# Mutating a minibinder against a bacterial NTF2 family protein

The target is a nuclear transport factor 2 (NTF2) family protein from bacteria.

Target sequence: MKTLSILLFSLIAFNVFAQKGTVQEKQSFDEYKEVAKALQPYIESAKTGDGKLSRSAFYAHAHVVGSVNGEVYNVTADQFEDIVSEGGPSKNVEHHIAWIDISGPAAAAKVEFYDWGGFRFTDFFVLYKENGKWKISGKVYNSHANN

Starting binder sequence: GIEDVAAQVRAPRGKVSDEQKAMIRKVVKALRNGEVTAENVDRYIEEADQAKGDPDAKEIIISALRVVRDNMGKLSQQDIQFLMRLLIRLLLSN

Predicted complex (target, then binder):
């Protein structure tokens, strides 16, 4: 009776811990995918020059600060839409998401771009999840020669 | 030259009008697509002159077009992209 009860508690506790670990790993991976998905309109806009597509990834009040060949831009997301649209497509642009770091509804990400408008860019994003949707609340960036 | 246009963009000026913004977008698109030619550049300049708004902004747009006209076929892709960025900066001002 007591020996069976101890074994039963041990099996239940083991299953609870194993299940929690698996659920947590799946939830973390699902959230990583959701943040990466939220970045995709921005990433695609680098190739197409579709400023409206880029804009759709941002909050209304989001801000962008960065430089192109030493020229600093300190602009709203609405103004950045114009920069993307007026810059036009970059047919051969490549990217990689270097990392995503998530804490509940808050996230940060680093994305490298190659051959965007003839430059390499390092982009840092901050994002927030509201009403089940991740949006970019801010971006800072730096440009490099497209070696 | 391009350096004179860059200096003008950085100088103080009034607010760029909506009509001037539309003209800037038109010029930037034409530069991006290689659509400014010896045959049409004076038409772009005339249009920029007729767009109502800030006189300093008008001079910047016209100066950029004059750089293209006076250097037709000699500007590198980097030169064209730099002129586009200067005009985009003017578009975003105020």
């Amino acid at each position: 009776m007591k020996t069976l009860s101890i074994l039963l508690f041990s099996l239940i506790a083991f299953n609870v811990f194993a299940q929690k670990g698996t659920v947590q790993e799946k939830q973390s991976f699902d959230e990583y995918k959701e943040v990466a998905k939220a970045l995709q309109p921005y990433i695609e806009s680098a190739k197409t020059g579709d400023g409206k597509l880029s804009r759709s990834a941002f909050y209304a009040h989001a801000h962008v600060v960065g430089s192109v060949n030493g020229e600093v831009y300190n602009v709203t997301a609405d103004q950045f839409e114009d920069i993307v649209s007026e810059g036009g497509p970059s047919k051969n642009v490549e990217h990689h998401i270097a990392w995503i770091d998530i804490s509940g509804p808050a996230a940060a990400a680093k994305v490298e771009f190659y051959d965007w408008g003839g430059f390499r860019f390092t982009d840092f994003f901050v994002l927030y999840k509201e009403n089940g949707k991740w949006k970019i609340s801010g971006k800072v960036y730096n440009s490099h020669a497209n070696n | 030259g391009i350096e004179d246009v860059a200096a003008q963009v950085r100088a103080p000026r009034g607010k760029v009008s909506d009509e001037q913004k539309a003209m800037i977008r038109k010029v930037v698109k034409a530069l991006r697509n290689g659509e400014v030619t010896a045959e049409n550049v004076d038409r772009y300049i005339e249009e920029a002159d007729q767009a109502k708004g800030d006189p300093d902004a008008k001079e910047i747009i016209i100066s950029a077009l004059r750089v293209v006209r006076d250097n037709m076929g000699k500007l590198s892709q980097q030169d064209i992209q730099f002129l586009m960025r200067l005009l985009i900066r003017l578009l975003l001002s105020n």

All structures and effects described here are computed predictions, and none has been measured in the lab.

## Around the target's Glu86 and Glu71

How does L91N change affinity for the target? It probably lowers it sharply relative to the parent, meaning the best design so far, here the starting sequence. Leu91, on binder helix 5, rests against the target's Glu86, while the asparagine variant has no reliable pose. Even glutamate has a nonpolar stem, which leucine may cover better than a polar amide can.

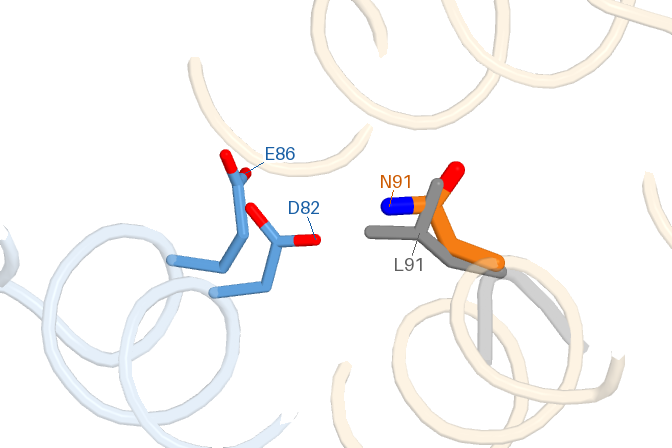
L91N overlaid on the parent's pose, with the old side chain gray, the new one orange, and target residues Asp82 and Glu86 blue. The close-ups each come from a single predicted structure, whose polar contacts are dashed; the text counts only contacts that most of the models share.

Is the interaction likely to be reinforced by R10E? No, it is predicted to be badly undermined. Arg10, on binder helix 1, forms a salt bridge with the target's Glu71. The variant cannot be placed with confidence, plausibly because the mutation turns that attraction into repulsion.

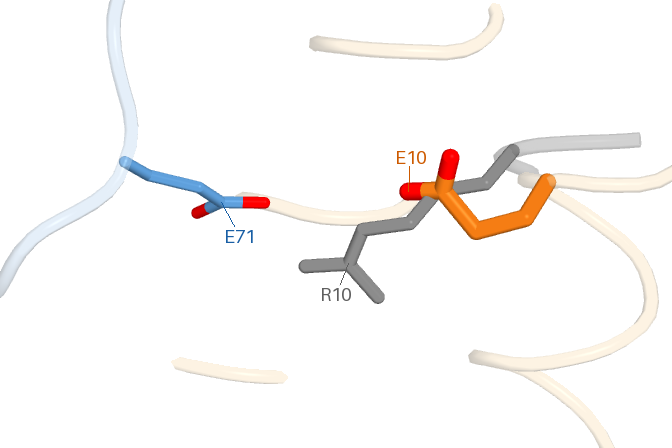
R10E beside the target's Glu71.

Is V28R a gain, a loss or a wash? A large predicted loss. Val28, on binder helix 2, also lies against the target's Glu86, and with arginine the binding mode becomes uncertain. A positive charge looks attractive beside glutamate, but there may only be room for a compact side chain.

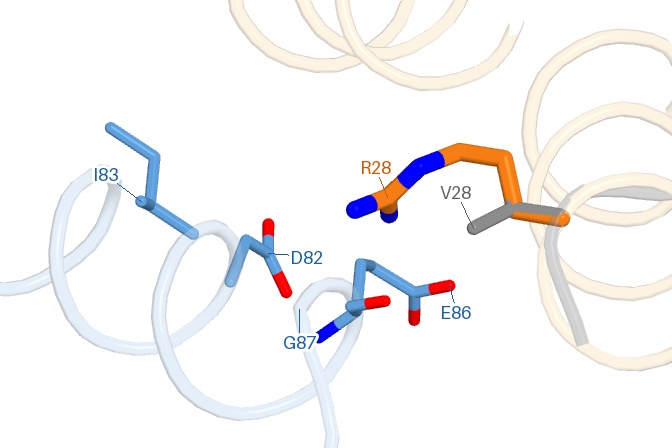
V28R on the parent's pose, with target residues Asp82, Ile83, Glu86 and Gly87.

Should the I88K variant bind worse than the parent? Yes, it is expected to bind far worse. Ile88, on binder helix 5, nestles against Ile83 and Glu86 of a target helix. Lysine yields no dependable complex, suggesting that burying a charge beside Ile83 costs more than the nearby glutamate can repay.

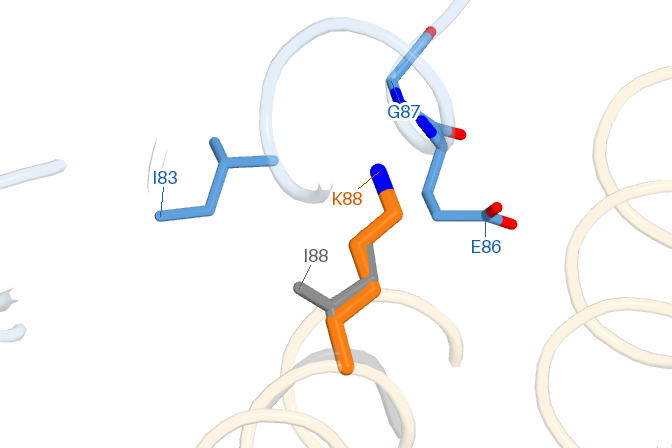
I88K on the parent's pose, near target residues Ile83, Glu86 and Gly87.

Does R25T make the binder hold on more tightly? No, predicted binding falls steeply. From binder helix 2, Arg25 forms a salt bridge with the target's Asp82 and leans on Glu86. Threonine leaves the pose unresolved, perhaps because a short, neutral side chain cannot engage this acidic patch.

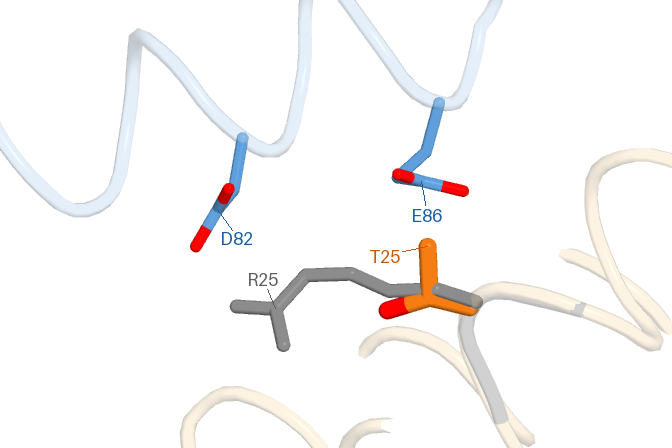
R25T on the parent's pose, with the target's Asp82 and Glu86.

## Along the binder's helix 5

What does L92N do to affinity? It probably lowers it a great deal. The binder's Leu92 touches the target's Gln79 and Ile83, with a backbone hydrogen bond to Gln79. No convincing pose emerges with asparagine. Since either residue could make a backbone bond, lost nonpolar packing is the likelier cause.

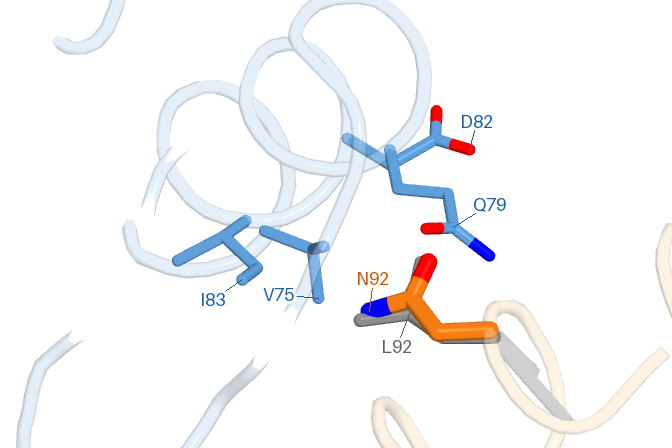
L92N on the parent's pose, among target residues Val75, Gln79, Asp82 and Ile83.

Is F82N likely to strengthen the interaction? No, it is predicted to weaken it severely. The binder's Phe82 only grazes the target's Glu71, so its contacts do not explain why the variant lacks a trustworthy pose. The ring might help support the binder's own structure.

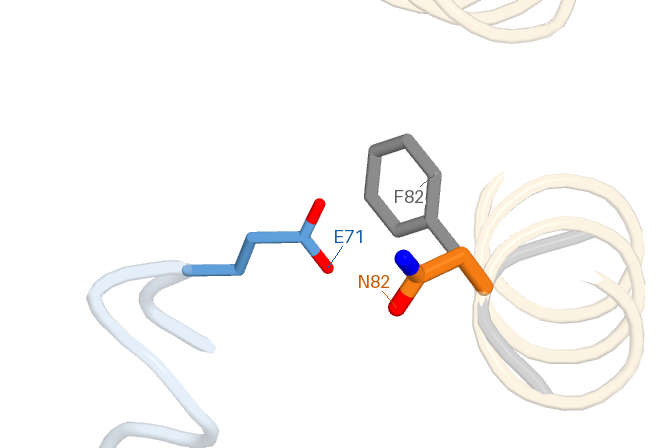
F82N on the parent's pose, next to the target's Glu71.

Gain, loss or wash for R89I? A predicted loss. The binder's Arg89 donates a hydrogen bond to the backbone of Val72, on a target strand, and lies against Tyr73. Isoleucine's side chain cannot make that bond, which may be why the variant's placement is doubtful.

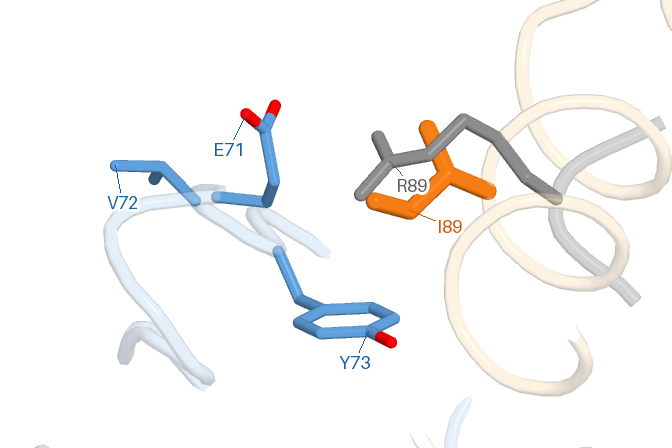
R89I with target residues Glu71, Val72 and Tyr73.

## The arginines of binder helices 1 and 2

Would the R32E variant bind worse than the parent? Yes, it is expected to. The binder's Arg32 hydrogen-bonds to the backbone of the target's Glu86 and touches Gly88, just past the end of the target helix. Glutamate has no equivalent donor for a backbone carbonyl, a possible reason that no clear pose is found.

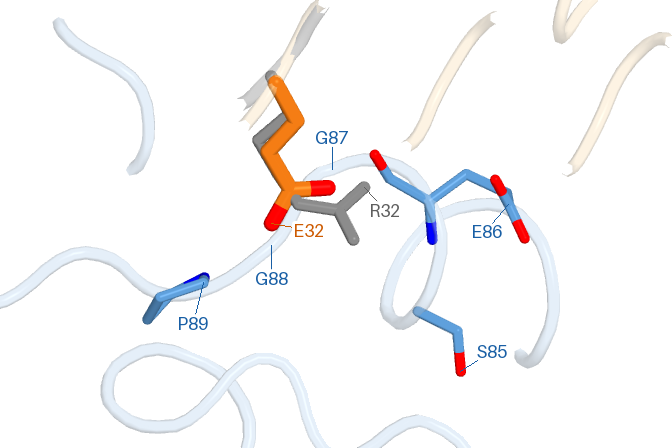
R32E on the parent's pose, beside target residues Ser85 through Pro89.

Does R32S improve binding? No, predicted binding is far worse, again without a reliable pose. Serine is presumably too short to reach the backbone of the target's Glu86. That a neutral replacement also fares badly points to the loss of arginine itself, though the contacts do not explain why serine costs more than glutamate.

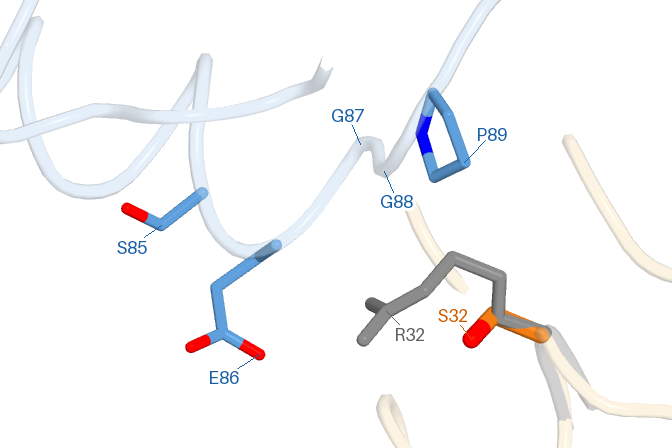
R32S on the parent's pose, beside target residues Ser85 through Pro89.

How does R10N affect affinity? It probably lowers it, though less than R10E does. Asparagine cannot form a salt bridge with the target's Glu71, and the complex is uncertain. Together, these variants suggest that removing the positive charge hurts and reversing it hurts more.

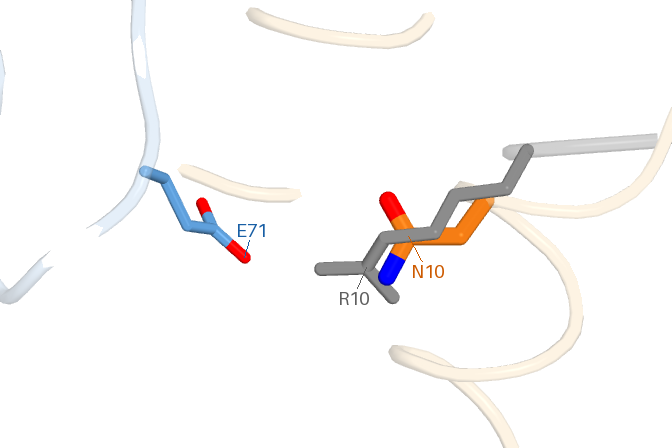
R10N beside the target's Glu71.

## The target's strands and Gly117 loop

Is the interaction likely to be reinforced by R89K? Yes, the predicted gain is large, and this variant becomes the parent. Lys89 keeps arginine's contacts with the target's Val72 backbone and Tyr73, and adds packing and a salt bridge with Glu71. The shorter side chain seems to position its charge well for both the backbone and the acid.

Elsewhere, the binder's Arg10 now presses against the target's Glu71, and its Gln78 bonds to the target's Gly118 backbone and touches Phe119. The binder's Arg25 loses its salt bridge to Asp82, so that particular pairing appears dispensable.

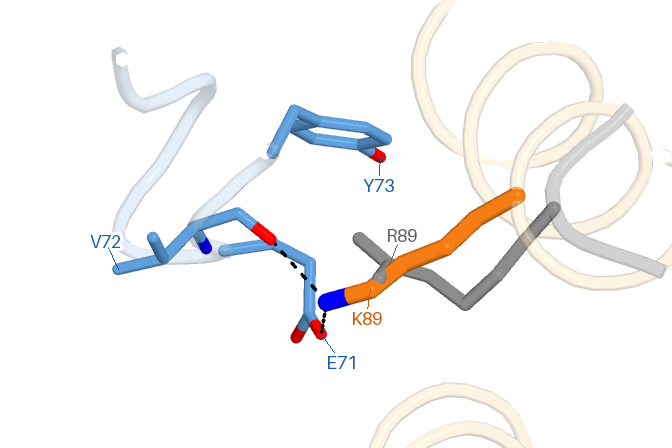
R89K with target residues Glu71, Val72 and Tyr73.

Does Q81T come out as a gain, a loss or a wash? A predicted gain, carried forward alongside R89K. The binder's Gln81 simply touches the target's Gly117, whereas Thr81 also hydrogen-bonds to its backbone and meets Phe119. Threonine's hydroxyl and methyl groups may suit an accessible glycine backbone beside an aromatic ring.

Nearby, binder residues Gln77 and Gln78 pick up contacts with the target's Gly117 and Ala145, respectively. The binder's Arg85 shifts its packing from the target's Val68 to Tyr73.

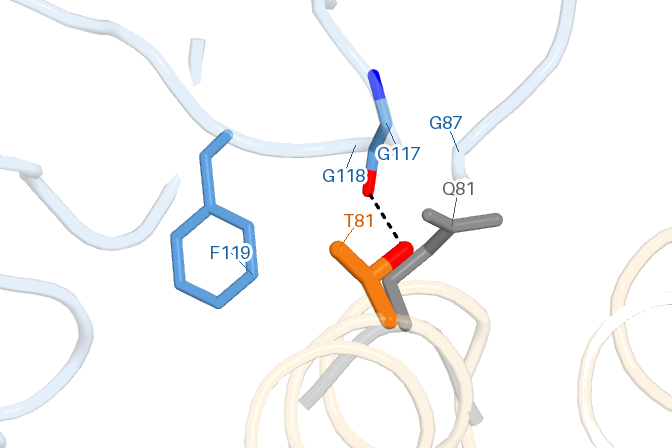
Q81T with target residues Gly87, Gly117, Gly118 and Phe119.

Should the R85M variant bind worse than this parent? No, it is expected to bind better, and R85M joins the retained mutations. Like arginine, Met85 contacts the target's Tyr73 and Ile83 and has a backbone hydrogen bond with Tyr73, but it also reaches Val68. A flexible, uncharged side chain plausibly fits this hydrophobic patch better. The gain comes even though the binder's Leu92 loses touch with the target's Asp82.

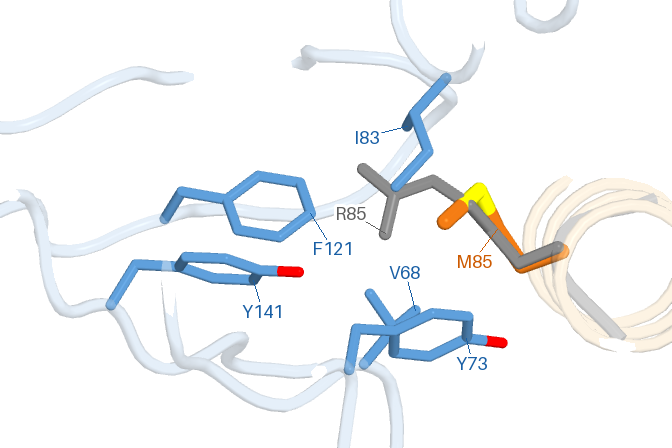
R85M among target residues Val68, Tyr73, Ile83, Phe121 and Tyr141.

Does K89Y make for tighter binding? No, predicted binding weakens, so the parent keeps Lys89. Tyrosine lies against the target's Tyr73 and Val75 but gives up the Glu71 salt bridge and the Val72 hydrogen bond. The binder's Met85 also loses its Val68 contact and its bond to Tyr73, although Leu92 regains the target's Asp82. As with isoleucine, nonpolar surface seems a poor substitute for a charged donor here.

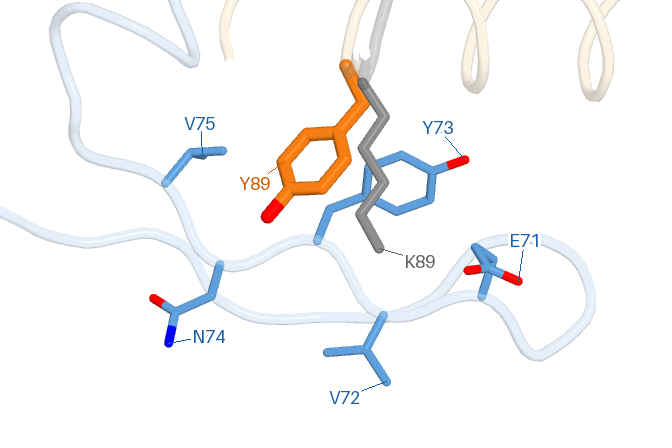
K89Y alongside target residues Glu71 through Val75.

## Against the target's Ile83

How does L92F change affinity? It probably leaves it about the same, and the parent stays. Phenylalanine keeps leucine's contacts with the target's Gln79 and Ile83 and adds Val75 and Asp82, while the binder's Arg25 recovers its salt bridge to Asp82. However, binder residues Lys89 and Leu91 lose packing against the target's Glu71 and Glu86, respectively, so the changes may cancel.

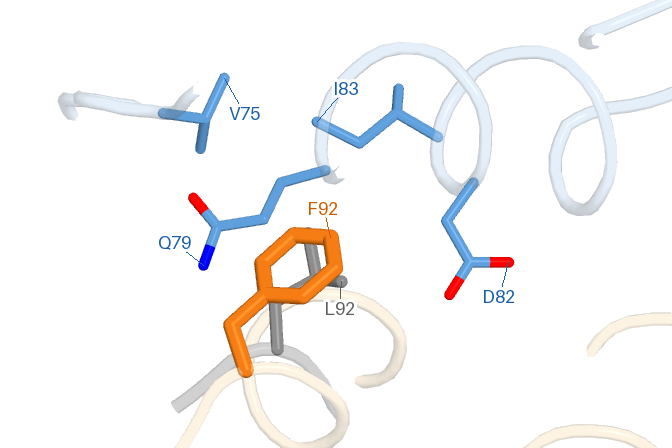
L92F among target residues Val75, Gln79, Asp82 and Ile83.

Is I88V likely to strengthen the interaction? No, it is predicted to stay much as it is, so Ile88 is retained. Valine still touches the target's Ile83 and Glu86. The binder's Arg32 gains a salt bridge to Glu86 and its Leu92 meets the target's Asp82, while its Met85 loses the target's Val68 and Ile83. Position 88 appears to tolerate a smaller nonpolar residue far better than it does lysine.

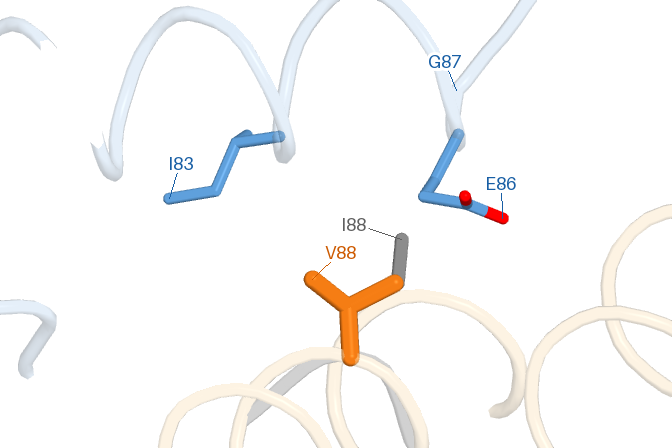
I88V near target residues Ile83, Glu86 and Gly87.

## The whole interface

The best design overall carries Q81T+R85M+R89K. It is predicted to bind far better than the start, with a confidently modelled interface.

Final binder sequence: GIEDVAAQVRAPRGKVSDEQKAMIRKVVKALRNGEVTAENVDRYIEEADQAKGDPDAKEIIISALRVVRDNMGKLSQQDITFLMMLLIKLLLSN

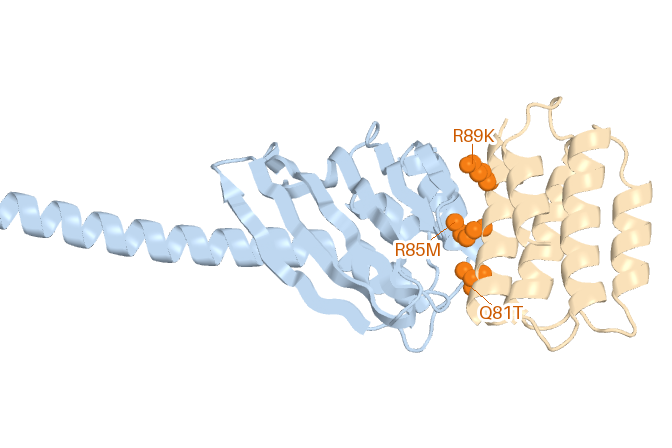
The final complex, with the target pale blue, the binder pale orange and the side chains that differ from the start as orange spheres.

The predictions favor a binder whose helix 5 presents a nonpolar face to the target. Methionine at binder position 85 spans the target's Val68, Tyr73 and Ile83. Against the target helix, isoleucine or valine serves at 88, leucine at 91, and leucine or phenylalanine at 92. The binder's Phe82 and compact Val28 are also worth keeping, although each is compared with only one alternative.

Around that face, the predictions favor well-placed charges and hydrogen bond donors. Lysine at 89 engages the target's Glu71 and the Val72 backbone, and threonine at 81 bonds to the target's Gly117 loop. In the final model, binder arginines at 10, 25 and 32 meet the target's Glu71, Glu86 side chain and Glu86 backbone, respectively.

The changes to avoid, by these predictions, are short or acidic replacements for those arginines, asparagine at 82, 91 or 92, long positive side chains at 28 or 88, and isoleucine or tyrosine at 89. This acidic surface appears to reward positive charge only at particular positions, with nonpolar packing between them.